The target was a Knr4/Smi1-like domain-containing protein, and the starting design was an 82-residue minibinder with four strands and a helix. Every structure and outcome here is a computer prediction, with no laboratory measurement behind it.

Target sequence: MSKFNHYTVIPNIHTQSSELVLPSVEDINNCEQVLNFNFEEDYKTYILQYGVGILGGTYIRIYAPNRMITERKEWLERVTQYYFWDDGKDVLTKEQVLEGICIGDTFDGDEIIFYNNTYFVLPRHEENIYALGNNLYDAIEWLCTKGILTEAFPEREFEPFNE

Starting design: MIRRRRIVREDGREFNISIRYEPRPDDTFIFYVVIYEVGPDGTPEDFEEEHDGPFPEDERDEQIEEAFEEAEEIIEEALREQ

Computed backbone of the complex, before any changes:
Amino acid sequence: MSKFNHYTVIPNIHTQSSELVLPSVEDINNCEQVLNFNFEEDYKTYILQYGVGILGGTYIRIYAPNRMITERKEWLERVTQYYFWDDGKDVLTKEQVLEGICIGDTFDGDEIIFYNNTYFVLPRHEENIYALGNNLYDAIEWLCTKGILTEAFPEREFEPFNE
Amino acid sequence: MIRRRRIVREDGREFNISIRYEPRPDDTFIFYVVIYEVGPDGTPEDFEEEHDGPFPEDERDEQIEEAFEEAEEIIEEALREQ
């Protein structure tokens, strides 16, 4: 039913608990209002099914809605002042990146943004920008399988974290 | 290109070893090894960073595997001290 049903929850190593930390639908709706955008359907499915945690063997974090709100100002200031993706200007301009919402990152420091119903990655160690697709499932699959930023890997383990 | 290895410990500590490969024009490469510890809230915390090279390109897979093994030893030694 959900595209994400084959992901495997593993216990948090600190607490030994598999308990998920889910946002509410109200958290999602509030984020859409405050940041003036609409989430893509796969994001909502994913975050309501798994919540806050790390996916892919310590690789991908997809942020809960409240984190996007609370970190928005600092993220905008940093990206405005320290913009590094000049080789990606044909993918997104700086102005378009600044209109995007940072919805996650990787443990290698890559940042995942959502802009105009499309997911993109701003790599930590490249000046390019890559389009990841128009749904979160494809974006996760790009990050895990494309072999561009990291060696491809099959694991879709989700480790929940509180907060 | 980055290669990664997840390390989980019975004592509740979790690490990510990331090795970023950087080729050079003379058919050699250098690499950067970054070890992150996963904090209690899932935040990556800097644990250790090193670099090594240059090595001939044809030694790439061997040198990267040795770098993973050395990174694992760094983690084990640090945990032994705690």

The binder sat mostly against target loops. Its I2 paired backbone to backbone with the target's L149 and E151, while its R3 and R6 formed salt bridges with the target's E151 and E159. Its second strand ran past the target's I13, D108 and H125, and its Y36, V38 and P44 gathered around the target's F107. Each round mutated the best design so far, called the template.

## Round 1

With E14->A and T43->S applied to the binder, predicted binding went up. On the second strand, E14 had sat near the target's like-charged E159; alanine still touched the target's I13, presumably without the repulsion. On the fourth strand, S43 hydrogen-bonded to the target's R61, which threonine had only grazed. Either change could have helped, and both entered the template.

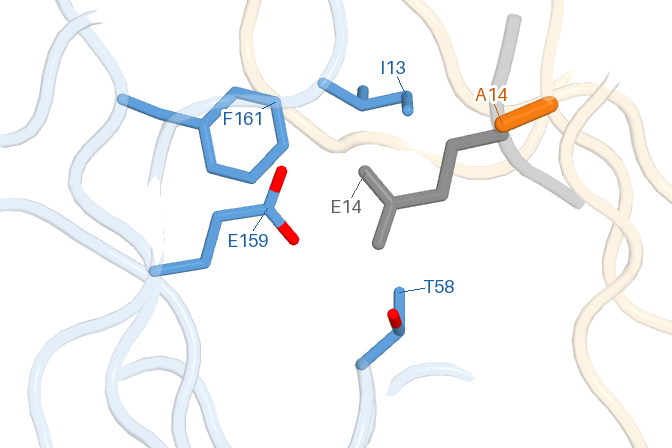
E14->A is shown with the old side chain in gray, the new one in orange, and target residues I13, T58, E159 and F161 in blue. Only one of the repeated predictions is pictured each time, with dashes for its possible hydrogen bonds; the discussion ignores those that don't recur across predictions.

## Round 2

The variant with M1->I, Y36->K and R60->K was predicted to engage the target more strongly than the template. I1 lay against the target's T150 and E151 as methionine had, third-strand K36 took over tyrosine's contact with the target's F107, and helix position 60 stayed clear of the interface. The binder's R4 regained a hydrogen bond to the target's G57 backbone, lost in round 1. No single cause stood out, and all three mutations were kept.

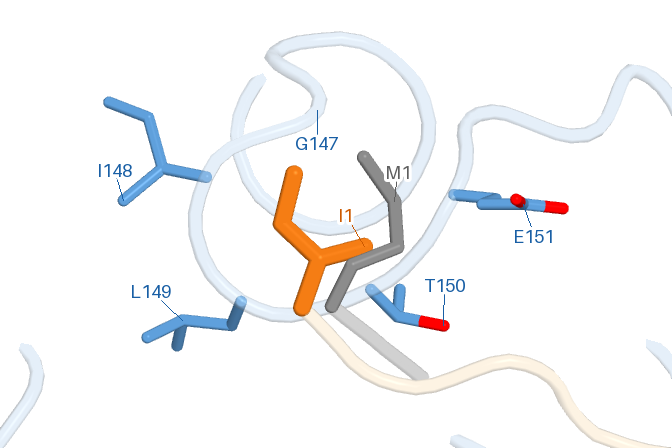
M1->I is shown beside target residues G147 to E151.

## Round 3

Under N16->R, R20->I and K36->L, modelled binding was worse. Second-strand R16 kept asparagine's hydrogen bond to the target's T58 backbone and added a salt bridge to the target's D108. I20 and L36 still touched the target's H125 and F107, respectively, but the binder's V38 left the target's T58. The new charge pair was not enough to carry the set, which was dropped.

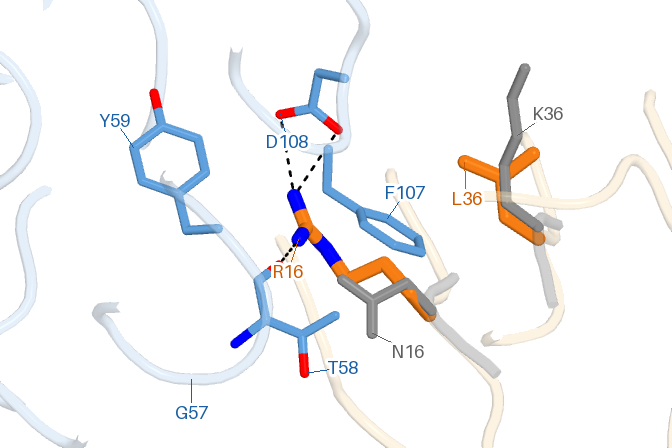
N16->R and K36->L are shown with target residues T58, F107 and D108.

## Round 4

When the binder carried P54->I, D58->E and E70->R, its predicted affinity rose. None of these positions, on the fourth strand and helix, held a steady target contact before or after. The binder's Y21 newly settled against the target's E151, so an indirect shift in fold or pose may have contributed. All three were carried forward.

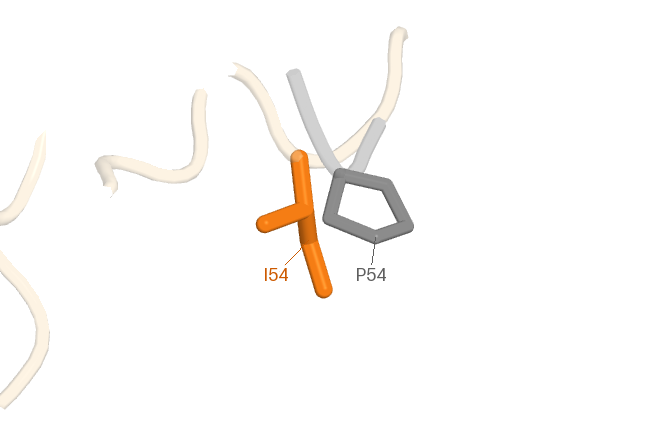
P54->I is shown with no target residue close enough to draw.

## Round 5

Next to the template, the variant with N16->L, T28->V and G39->M was predicted to bind about equally well. Leucine traded the hydrogen bond to the target's T58 for nonpolar contact, M39 lost glycine's backbone bond to the target's H14, and position 28 stayed off the interface. New contacts, including a salt bridge from the binder's R4 to the target's D108, may have compensated. The template stood.

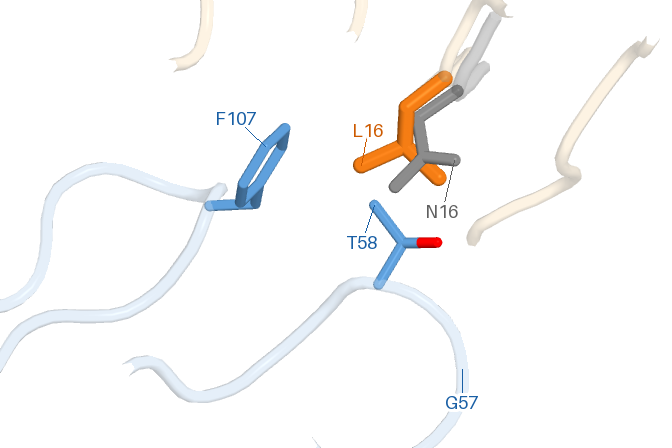
N16->L is shown with target residues G57, T58 and F107.

## Round 6

For R6->W, G39->P and P40->F, the model expected binding to fall sharply. The variant could not be placed on the target with confidence, so its contacts are unknown. Tryptophan cannot reproduce R6's salt bridge to the target's E159, and proline lacks the backbone NH that G39 may have used to bond with the target's H14. Phenylalanine also added bulk to a binder loop. Any of these might have hurt, and none was kept.

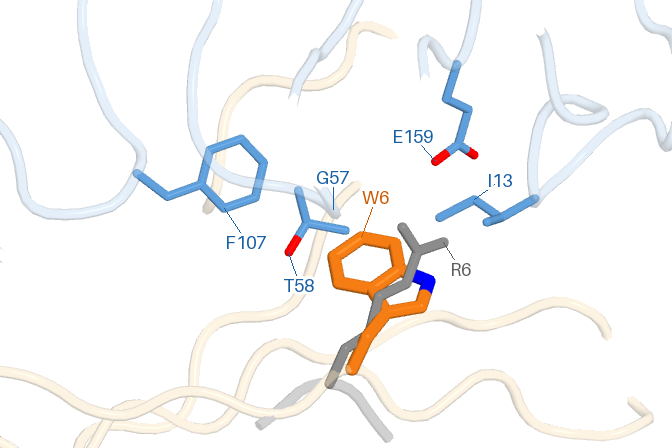
R6->W is shown near target residues T58, F107 and E159.

## Round 7

With I2->G and R20->K applied, predicted binding went down. Glycine preserved the backbone pairing but gave up isoleucine's packing against the target's D108 and T150; its flexibility also tends to weaken strands. K20 left the target's H125 for a salt bridge with the target's D108, which evidently did not make up for the losses. Both were discarded.

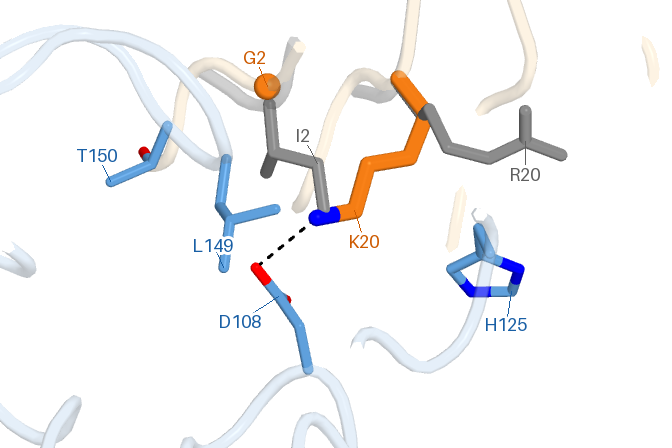
I2->G and R20->K are shown with target residues D108, H125, L149 and T150.

## Round 8

The variant with R20->Y and G42->L was predicted to engage the target far less strongly than the template. Tyrosine retained arginine's contacts with the target's H125. Fourth-strand L42 pressed against the target's I54, E159 and F161, where glycine had made only glancing contact. Meanwhile the binder's I2 lost its backbone bond to the target's L149, suggesting that the added bulk levered the binder out of position. Neither was adopted.

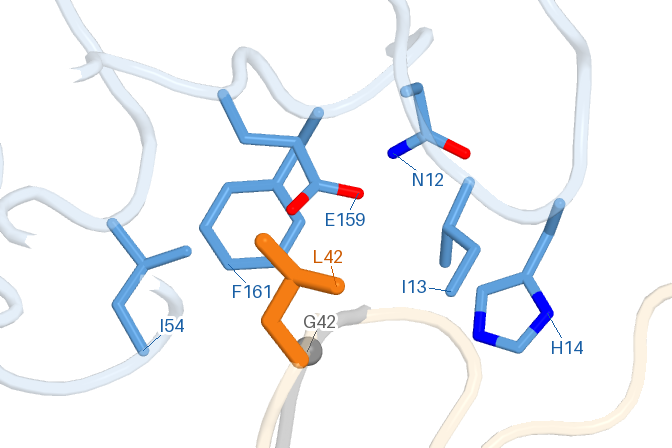
G42->L is shown among target residues H14, I54, E159 and F161.

## Round 9

Under I1->M, N16->F and Q82->E, computed binding was worse. Methionine reached additionally to the target's G147, and position 82 stayed out of contact. F16 spread over the target's T58, F107 and D108 but lost the hydrogen bond to T58. The binder's K36 and V38 came off the target's F107 and T58, respectively, perhaps crowded by the ring. The template was unchanged.

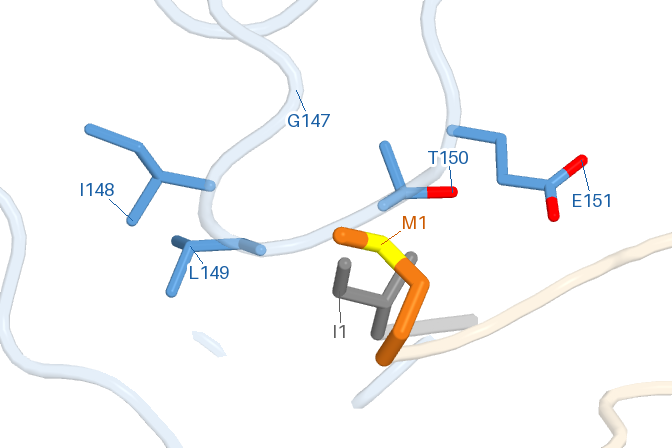
I1->M is shown beside target residues G147, T150 and E151.

## Round 10

When the binder carried I1->V, R3->M and A14->L, its predicted affinity held roughly steady. V1 kept isoleucine's contacts, M3 lay against the target's E151 without arginine's salt bridge, and L14 met the target's I13 more fully. That salt bridge seemed dispensable, or better packing offset its loss. The mutations were not retained.

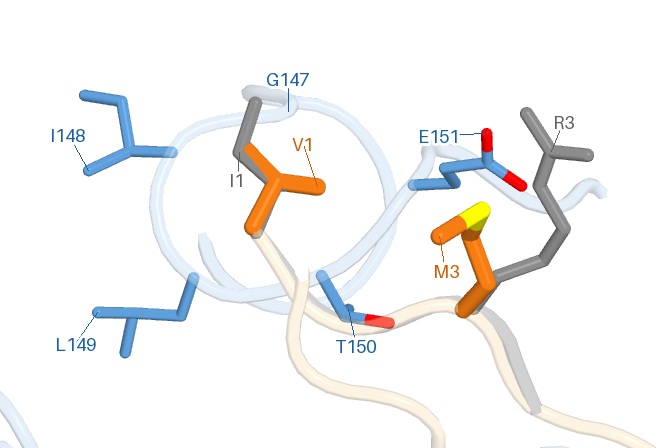
I1->V and R3->M are shown near target residues L149, T150 and E151.

## Round 11

Next to the template, the variant with I1->M, N16->F and S43->T was predicted to bind far worse. As in round 9, M1 reached the target's G147, F16 lacked the bond to the target's T58, and the binder's V38 lost touch with T58. T43 kept serine's hydrogen bond to the target's R61, so the contacts left the steeper drop unexplained. The set was dropped.

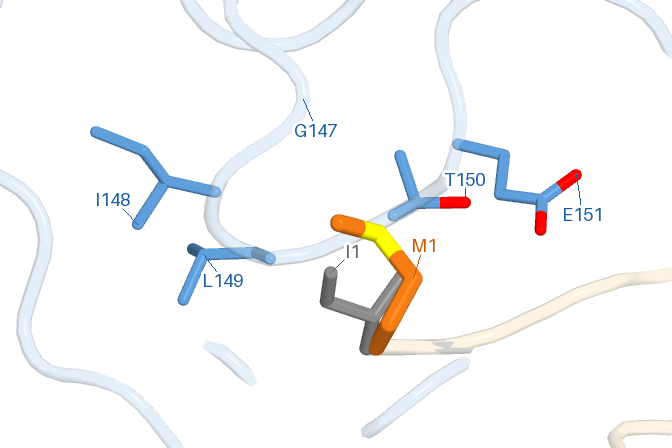
I1->M is shown with target residues G147 to E151.

## Round 12

For H51->P, D52->G and E57->L, the model expected binding to rise. These fourth-strand and helix positions had no steady target contact in either form, and the interface contacts did not change, so they offer no explanation. Removing two acidic side chains might have suited a site rich in acids, but that is conjecture. All three joined the template.

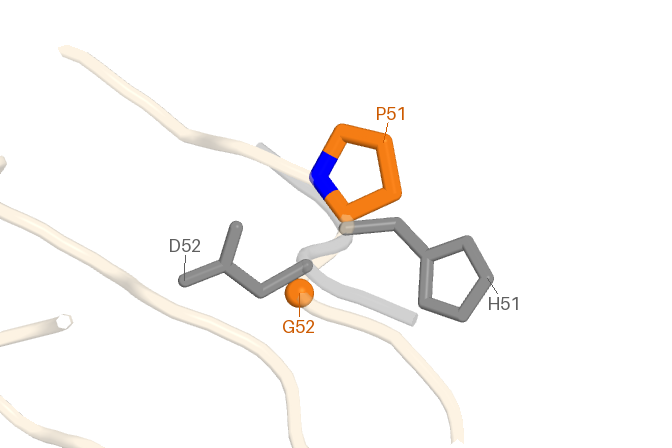
H51->P and D52->G are shown with no target residue near enough to draw.

## Round 13

With R3->H and R20->S applied, predicted binding went down steeply. Histidine replaced the salt bridge to the target's E151 with a hydrogen bond, and serine no longer reached the target's H125. The binder's R4 also lost its bond to the target's G57. Since round 10 had tolerated losing the salt bridge, the short side chain at 20 was a plausible, though unproven, cause. Neither was kept.

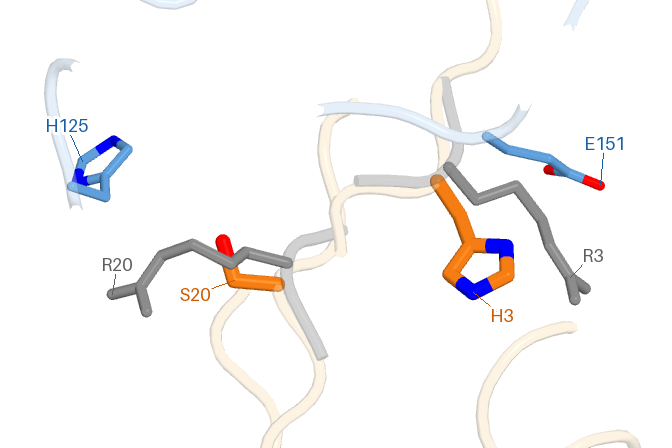
R3->H and R20->S are shown with target residues H125 and E151.

## Round 14

The variant with I19->V, F31->Y and E45->K was predicted to engage the target about as strongly as the template. None of these strand positions made steady target contact before or after. The neutral result, despite a charge reversal, cautioned against assuming that fewer acids always help. The template stayed.

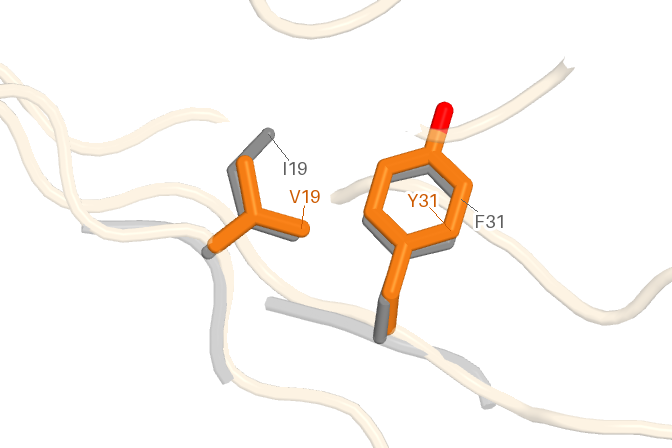
I19->V and F31->Y are shown with no target residue within drawing range.

## Round 15

Under P40->S, D41->M and P44->F, modelled binding was much worse. In the binder's loop, S40 closed on the target's H14 and M41 reached the target's E163. F44 extended proline's contact with the target's F107 to I54 and T58 as well. However, the binder's R4 and R6 lost their hydrogen bonds to the target's G57 and T58, so the new packing may have displaced the first strand. All three were discarded.

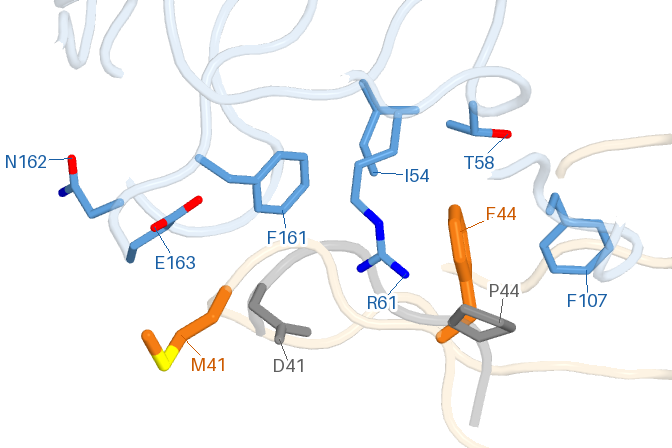
P44->F and D41->M are shown with target residues I54, T58, F107 and E163.

## Round 16

When the binder carried A14->R, N16->H and E37->Q, its predicted affinity fell a long way. R14 bonded to the target's T58 and E159, while the binder's R6 lost those same partners, suggesting that the arginines competed. H16 gave up asparagine's bond to the target's T58 backbone, and position 37 still only brushed the target's F107. None was adopted.

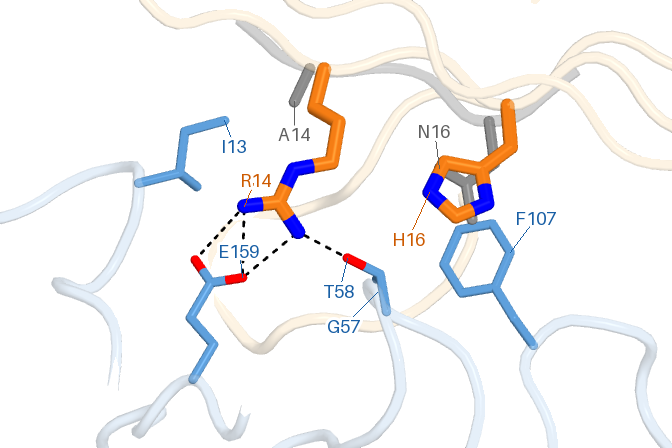
N16->H and A14->R are shown with target residues I13, T58, F107 and E159.

## Round 17

Next to the template, the variant with I2->L and Y21->F was predicted to bind much worse. Leucine kept isoleucine's contacts, but F21, lacking tyrosine's hydroxyl, lost both the hydrogen bond and the packing against the target's E151. The binder's R4 again released the target's G57. Round 10 had tolerated losing Y21's hydrogen bond, so the complete loss of contact, or leucine's different shape, may have mattered more. Both were dropped.

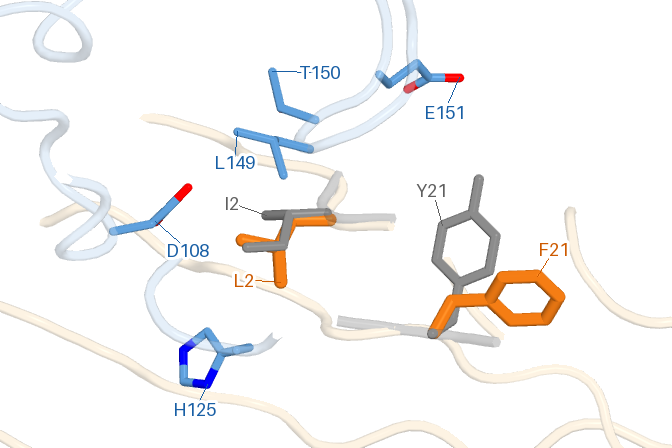
I2->L and Y21->F are shown with target residues D108, L149, T150 and E151.

## The resulting design

The best design was the round 12 template, combining the mutations of rounds 1, 2, 4 and 12. Its interface was modelled with confidence, and its predicted binding was far better than at the start.

Final design: IIRRRRIVREDGRAFNISIRYEPRPDDTFIFYVVIKEVGPDGSPEDFEEEPGGIFPLEEKDEQIEEAFERAEEIIEEALREQ

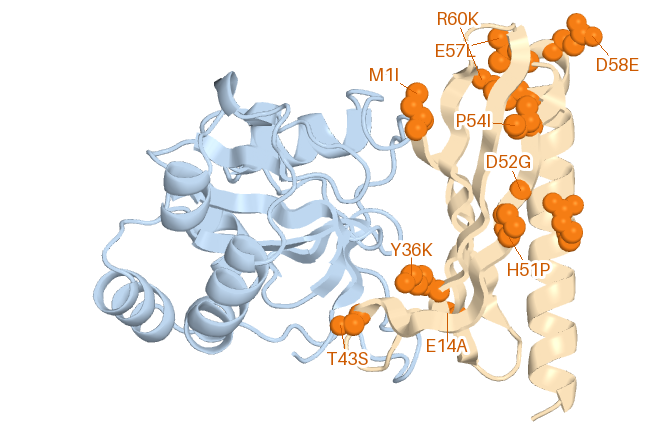
The whole final complex is shown with the target in pale blue, the binder in pale orange, and side chains that differ from the start as orange spheres.

## What the target wants

Mutations always came in groups, so preferences at single positions remain inferences. The predictions favored a first strand paired with the target's L149 to E151, with a branched hydrophobic residue at binder position 1 and isoleucine at 2. They favored keeping R4 against the target's G57, R6 against its T58 and E159, and Y21 against its E151. R3's charge appeared more negotiable.

On the second strand, they favored an uncharged, nonpolar residue at 14 beside the target's I13, asparagine at 16 (with leucine tolerated), S18 bonded to the target's D108, and arginine at 20 reaching its H125. The binder's K36, V38 and P44 covered the target's F107, while S43 bonded to its R61.

The predictions disfavored variants with a charge at binder position 14, rings at 16, or extra bulk at 42 and 44, where new contacts came with the loss of established ones. They also favored exploring the fourth strand and helix away from the interface, where mutations improved predicted binding without touching the target.